Substitutions in a minibinder against an actinomycete NUDIX protein

The target is a NUDIX domain-containing protein from Actinomycetes. Its site is built from loops, strands and helices, with many acidic and basic side chains alongside a tyrosine and a tryptophan.

Target sequence: MTFDLTAHIAGLARVRAAAGVLFRDSAGGVLLVRPTYKTGWEVPGGSVEADESPLAAARREVREELGVDFPVGRLLVVDWVAADGPWDAGLMFLFDGGTVSPAAVASIVLPPDELSGFEFVALASLDGFLRPRLARRVREALLTEGGVYLEGGYQTSPSRQSQISGADRSSGMTPGKT

Starting minibinder, 73 residues: MVLIDDREADKIVRRFPNSEEIKRVAARYKELAKIYRARKKAGLAPEPAVAAELEKLKPILYKAKQVISDSKG

Predicted complex (target, then binder):
């Protein structure tokens, strides 16, 4: 009887991953970018590629999307997103980009075929820019001290969940995939 | 006309490794974009047929980019 390591590995759960970075201006607004090829805004970042760590992906995406090699700091959040339709379950990482100076902002160069603009957006205004799940992820990343684990953009803490009335849970489960 | 650069077209192909259509479209787009850029560099107007085909192919690649972007939500 021989154990088949390849078969065992093939049976392990797999998840997809993405990584983004939260940069702020001096007023505390969060840097968002606008893709040319879809509606809506995004956090700088993208999919984690094969043989790449989430932090490496975050650094690569910052260079690609902002044209500069801004430092990427500590992990702020990991958000588990359940499988949905053709999408496997995923782990979404946000790292701290810190506060960028006006001189650093002036050095941003967007790839014109990918991004049409950027804005620093106040936390209170995120819902006008981001889909609900991503807006929750960003707020939790910046408003919770230390790192935080989320599921679907929600903390798993009982005190946090008990503060959210049944109305938000029932309405917050609408079909948006963000 | 803002063209998808070759590196971005290659990223799209990597994300759809089993799509012969995307592979073919990306290869054709890169070929035509090269012709288009060479005429602009020479100070010439773009050939209408090249510009028209680029406009037909670009939405296919943009849809693929949208799918890739949606995967990070």
């Amino acid at each position: 009887m021989t154990f088949d390591l390849t078969a065992h590995i093939a049976g392990l759960a797999r998840v997809r991953a993405a990584a983004g970075v939260l940069f702020r201006d001096s007023a505390g607004g969060v840097l968002l970018v606008r893709p040319t090829y879809k509606t809506g805004w995004e956090v700088p970042g993208g999919s984690v590629e094969a043989d790449e760590s989430p932090l490496a992906a975050a650094r690569r995406e910052v260079r690609e999307e902002l044209g500069v090699d801004f430092p990427v700091g500590r992990l702020l959040v990991v958000d588990w997103v359940a499988a949905d339709g053709p999408w496997d379950a995923g782990l979404m990482f946000l790292f701290d980009g810190g506060t960028v100076s006006p001189a650093a902002v002036a050095s941003i160069v967007l790839p014109p075929d990918e991004l049409s603009g950027f804005e620093f957006v106040a936390l209170a205004s995120l819902d006008g820019f981001l889909r609900p799940r991503l807006a929750r992820r960003v707020r939790e990343a910046l408003l919770t001290e230390g790192g935080v684990y989320l599921e679907g953009g929600y903390q798993t803490s009982p005190s946090r969940q008990s503060q959210i009335s049944g109305a938000d849970r029932s309405s917050g489960m609408t079909p948006g995939k963000t | 006309m803002v063209l998808i650069d070759d590196r971005e077209a290659d990223k799209i192909v990597r994300r759809f490794p089993n799509s012969e259509e995307i592979k073919r479209v990306a290869a054709r787009y890169k070929e035509l974009a090269k012709i288009y850029r060479a005429r602009k560099k020479a100070g010439l107007a773009p050939e209408p047929a090249v510009a028209a085909e680029l406009e037909k192919l670009k939405p296919i690649l943009y849809k693929a980019k949208q799918v890739i972007s949606d995967s990070k939500g």

The binder meets the site through its N-terminal loop, helix 1, helix 3 and its C-terminus. Every structure and effect here comes from computing and comparing models, not from measurement. Each variant is compared with its parent, the best design up to that point.

D70Y replaces an aspartate in binder helix 3 that forms a salt bridge with target K38. The prediction flags a possible affinity loss. The tyrosine cannot be placed reliably, but losing the charge pair is a plausible cause.

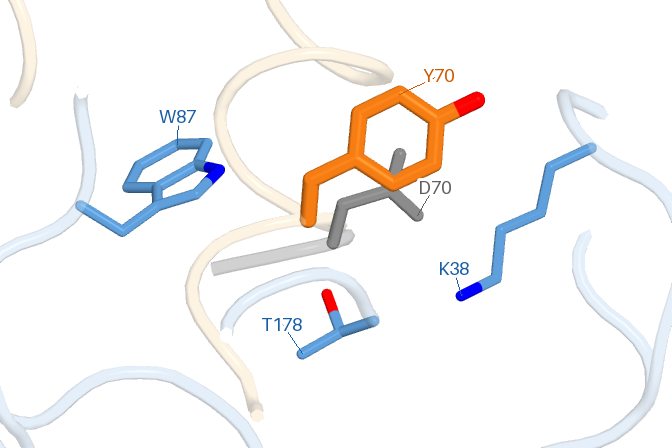
D70Y with target K38 and W87, showing the old side chain in gray, the new one in orange and target residues in blue. These views use one predicted model apiece and draw its polar contacts as dashes; the text counts only contacts that most of the models share.

Q66F changes a helix 3 glutamine that rests against target K38. This is modelled as probably a worse binder. The new geometry is uncertain, though an aromatic ring may be a poor replacement for a flexible amide beside lysine.

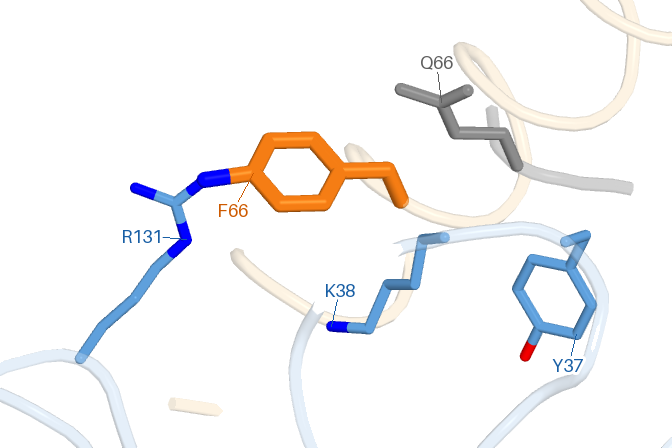
Q66F with target Y37, K38 and R131.

S69Y alters a helix 3 serine that lies against target Y37 and hydrogen bonds to target K38. The variant is predicted to bind less strongly. No dependable arrangement emerges, and the ring may simply need more room than the serine occupies.

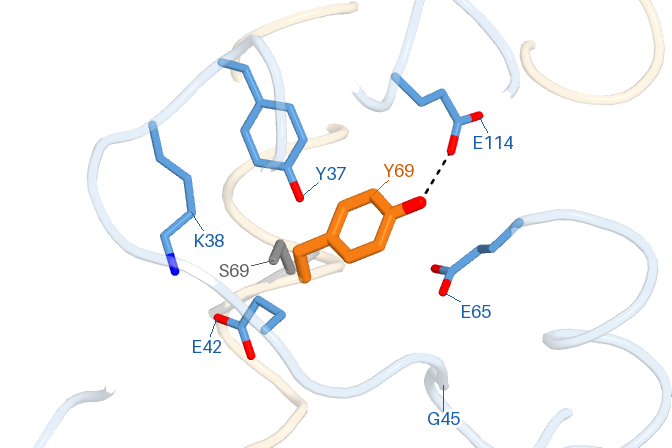
S69Y with target Y37, K38 and E42.

K11N replaces a helix 1 lysine that pairs with target E64 while sitting near the like charge of target R60. A possible loss of affinity is predicted. The asparagine's contacts are unresolved, but the result suggests that the salt bridge is worth more than the repulsion costs.

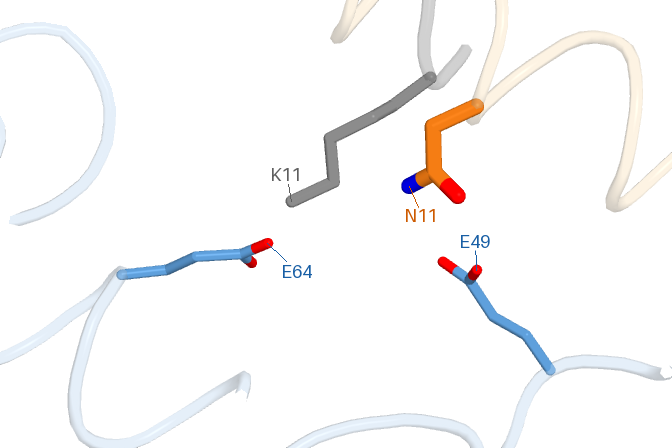
K11N with target E49 and E64.

Q66L puts leucine in place of the helix 3 glutamine touching target K38. The computed verdict is probably a poorer binder. With no trustworthy placement, we can only infer that a nonpolar side chain does not reproduce what glutamine supplies.

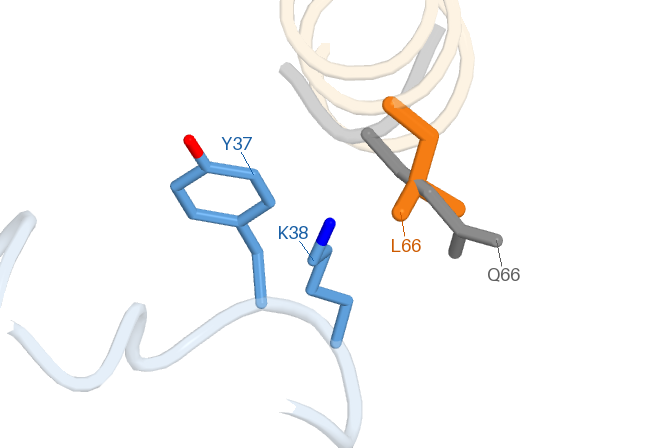
Q66L with target Y37 and K38.

S69Q exchanges the serine beside target Y37 and K38 for a longer polar residue. This variant is expected to bind more weakly. Its position is unclear, but glutamine can also hydrogen bond, so size may be the difficulty.

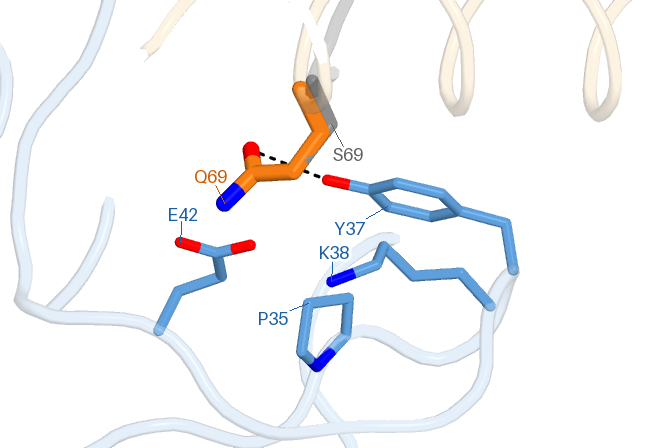
S69Q with target P35, Y37, K38 and E42.

S69K introduces a positive charge where serine hydrogen bonds to target K38. The model again signals a possible affinity loss, without settling on a geometry. Repulsion from that lysine could contribute, although added bulk is what tyrosine, glutamine and lysine share. The starting design remains the parent.

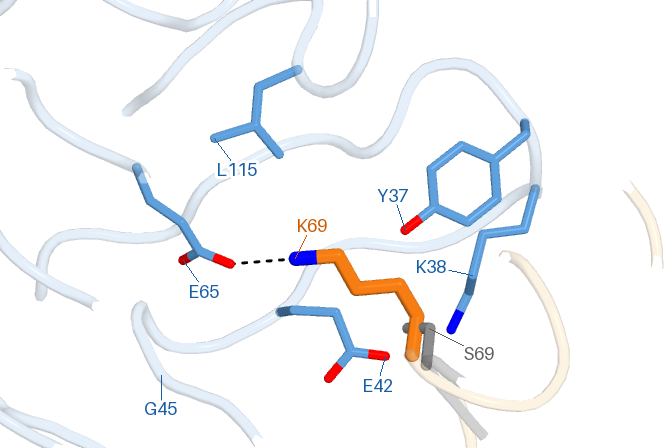
S69K with target Y37, K38 and E42.

R15N shortens a helix 1 arginine that hydrogen bonds to target S47. It is predicted to be a better binder and becomes the parent. N15 only grazes target S47 and E49, while binder K72 gains a salt bridge with target E42. The local contacts do not explain the gain; perhaps removing a long side chain lets the binder settle differently.

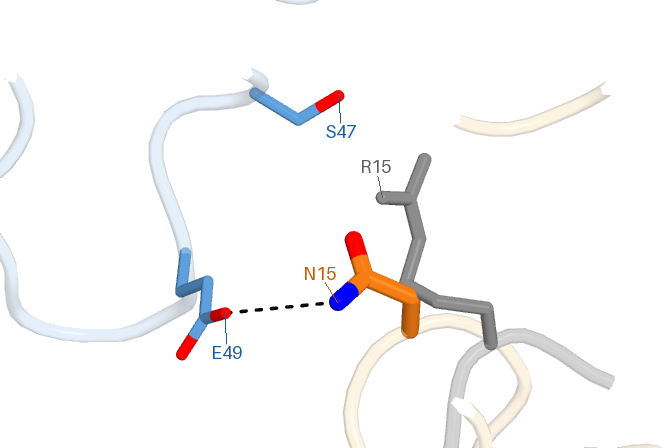
R15N with target S47 and E49.

D5S changes an aspartate in the binder's N-terminal loop, where a backbone hydrogen bond to target D113 holds two negative charges close together. The variant probably binds more strongly, according to the model, and is carried forward. S5 keeps the backbone bond and adds a hydrogen bond to target D113, while binder R7 comes against target E64. The likely benefit is that a repelling carboxylate gives way to a hydroxyl that can donate to the acid.

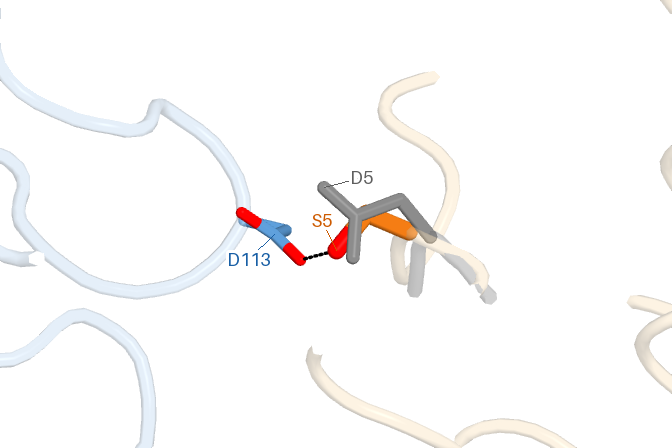
D5S with target D113.

Q66N trims one methylene from the helix 3 glutamine lying against target K38. The prediction flags a large affinity loss. N66 scarcely reaches target Y37 and K38, and binder K72 loses its packing and salt bridge with target E42. Taken with phenylalanine and leucine, this suggests that the position needs both glutamine's reach and its polar tip.

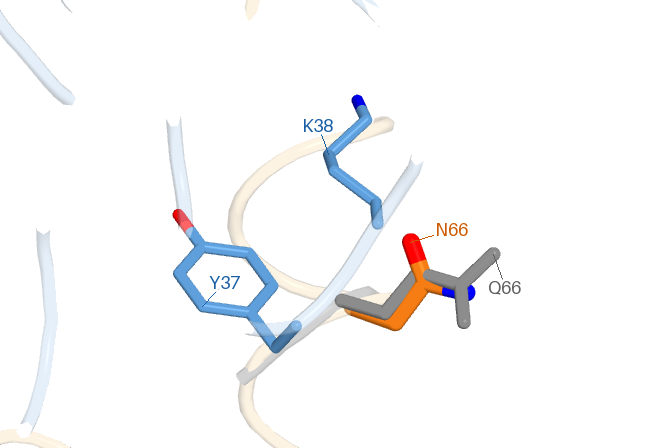
Q66N with target Y37 and K38.

I68R replaces a helix 3 isoleucine that makes only glancing contact with target S47. It is modelled as a far worse binder. The arginine has no reliable placement, and the contacts leave the drop unexplained. Isoleucine might support the binder's own packing.

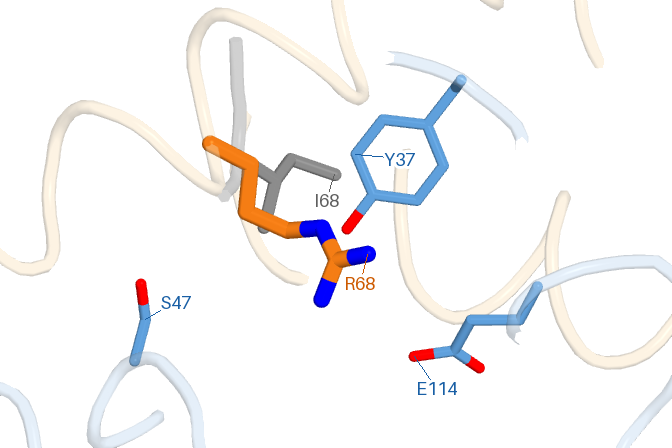
I68R with target Y37, S47 and E114.

K11N now enters the current parent, whose lysine forms salt bridges with both target E61 and E64, still near target R60. The variant is predicted to bind much less strongly. N11 merely brushes target E49, and binder K72 loses its hold on target E42. A short, neutral amide presumably cannot anchor helix 1 to those glutamates.

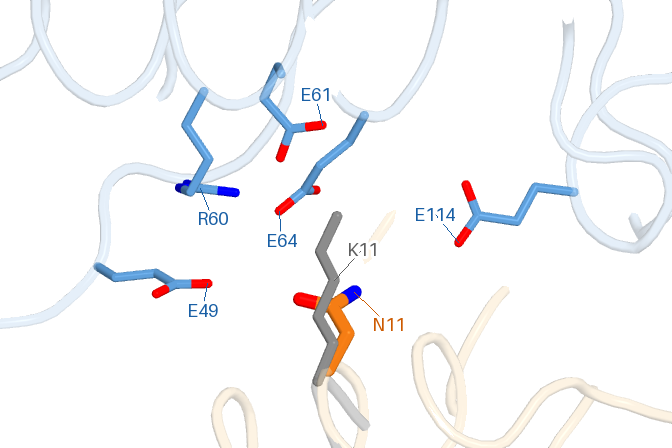
K11N with target E49, R60, E61 and E64.

G73Q adds a side chain to the binder's terminal glycine, whose backbone hydrogen bonds to target R133 and R137. A possible affinity loss is computed. Q73 keeps those bonds, and both it and binder S69 gain hydrogen bonds to target E42. However, binder V2 loses its packing with target P112, binder K72 loses its packing with target E42, and binder R14 nears the like charge of target R60. Accommodating the glutamine may shift the binder at a cost the new bonds do not repay.

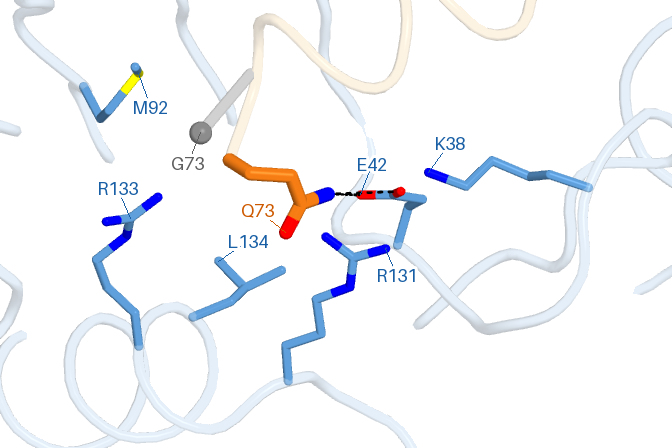
G73Q with target K38, E42 and R133.

E8L replaces a helix 1 glutamate that lies near target E64 and E114. This is predicted to be a far better binder, and it becomes the parent. L8 nestles against target D113 and E114. Binder Y62 gains contact with target D113, and binder K65 trades a hydrogen bond to that residue's backbone for a salt bridge with target E114, although binder R14 approaches target R60. Leucine probably helps by removing repulsion between acids while covering their carbon portions.

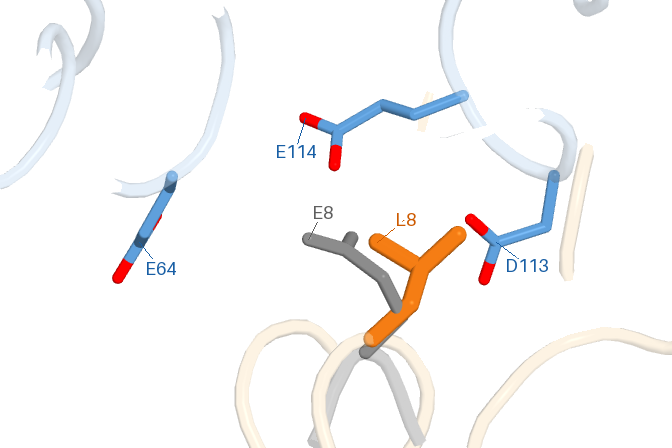
E8L with target E64, D113 and E114.

K72N changes a lysine at the end of helix 3 that touches target A18 and G46 and forms a salt bridge with target E42. The variant is expected to bind about as strongly, and the parent is kept. N72 still touches target A18, hydrogen bonds to target S47 and makes a backbone bond to target R137. Other contacts shift both ways: binder R7 pairs with target D113, for example, while binder Y62 loses its packing there. These exchanges may cancel, which suggests that the salt bridge to target E42 is replaceable.

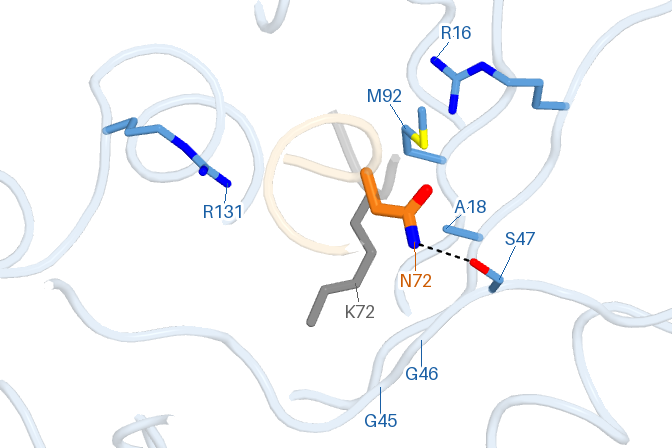
K72N with target A18, G46 and S47.

R14A truncates a helix 1 arginine that pairs with target E49 and sits near target R60. The model flags a possible affinity loss, so the arginine stays. Alanine makes no lasting contact with the target, and the lost salt bridge apparently outweighs any relief from repulsion.

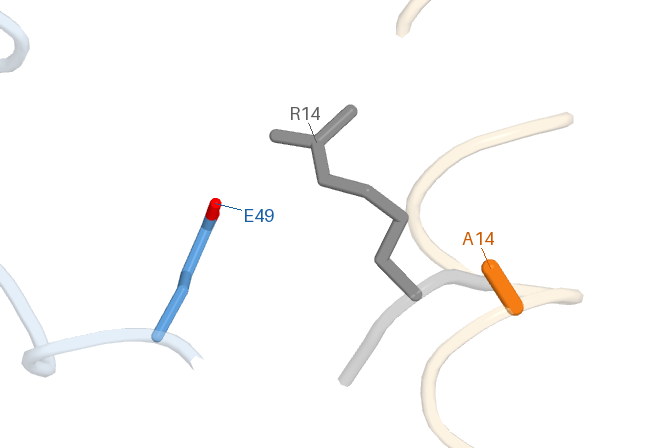
R14A with target E49.

The best design overall carries R15N, D5S and E8L. It is predicted to bind far better than the start, and its interface is modelled with confidence.

Final sequence: MVLISDRLADKIVRNFPNSEEIKRVAARYKELAKIYRARKKAGLAPEPAVAAELEKLKPILYKAKQVISDSKG

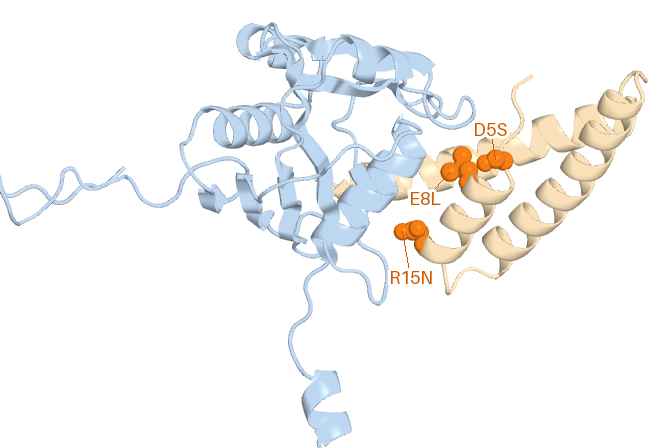
The whole final complex, with the target in pale blue, the binder in pale orange and side chains that differ from the start as orange spheres.

Against this target, the predictions favor uncharged residues at binder positions 5 and 8, facing the acidic loop at target D113 and E114: a small hydrogen bond donor at 5 and a hydrophobic side chain at 8. They favor keeping binder K11 against target E61, E64 and E114, binder R14 against target E49, and binder D70 against target K38. At binder position 15 they prefer asparagine to arginine, and in the final model it hydrogen bonds to target E49.

Along helix 3, binder Y62 and K65 rest on target Y37, and binder V67 and S71 on target W87, though no variant tests them. The predictions favor glutamine at binder position 66, isoleucine over arginine at 68, a small serine at 69 and glycine at 73, while 72 accepts lysine or asparagine. They argue against acids facing the acidic loop, extra bulk at 69 or 73, a shorter or nonpolar residue at 66, and giving up the salt bridges at 11, 14 and 70.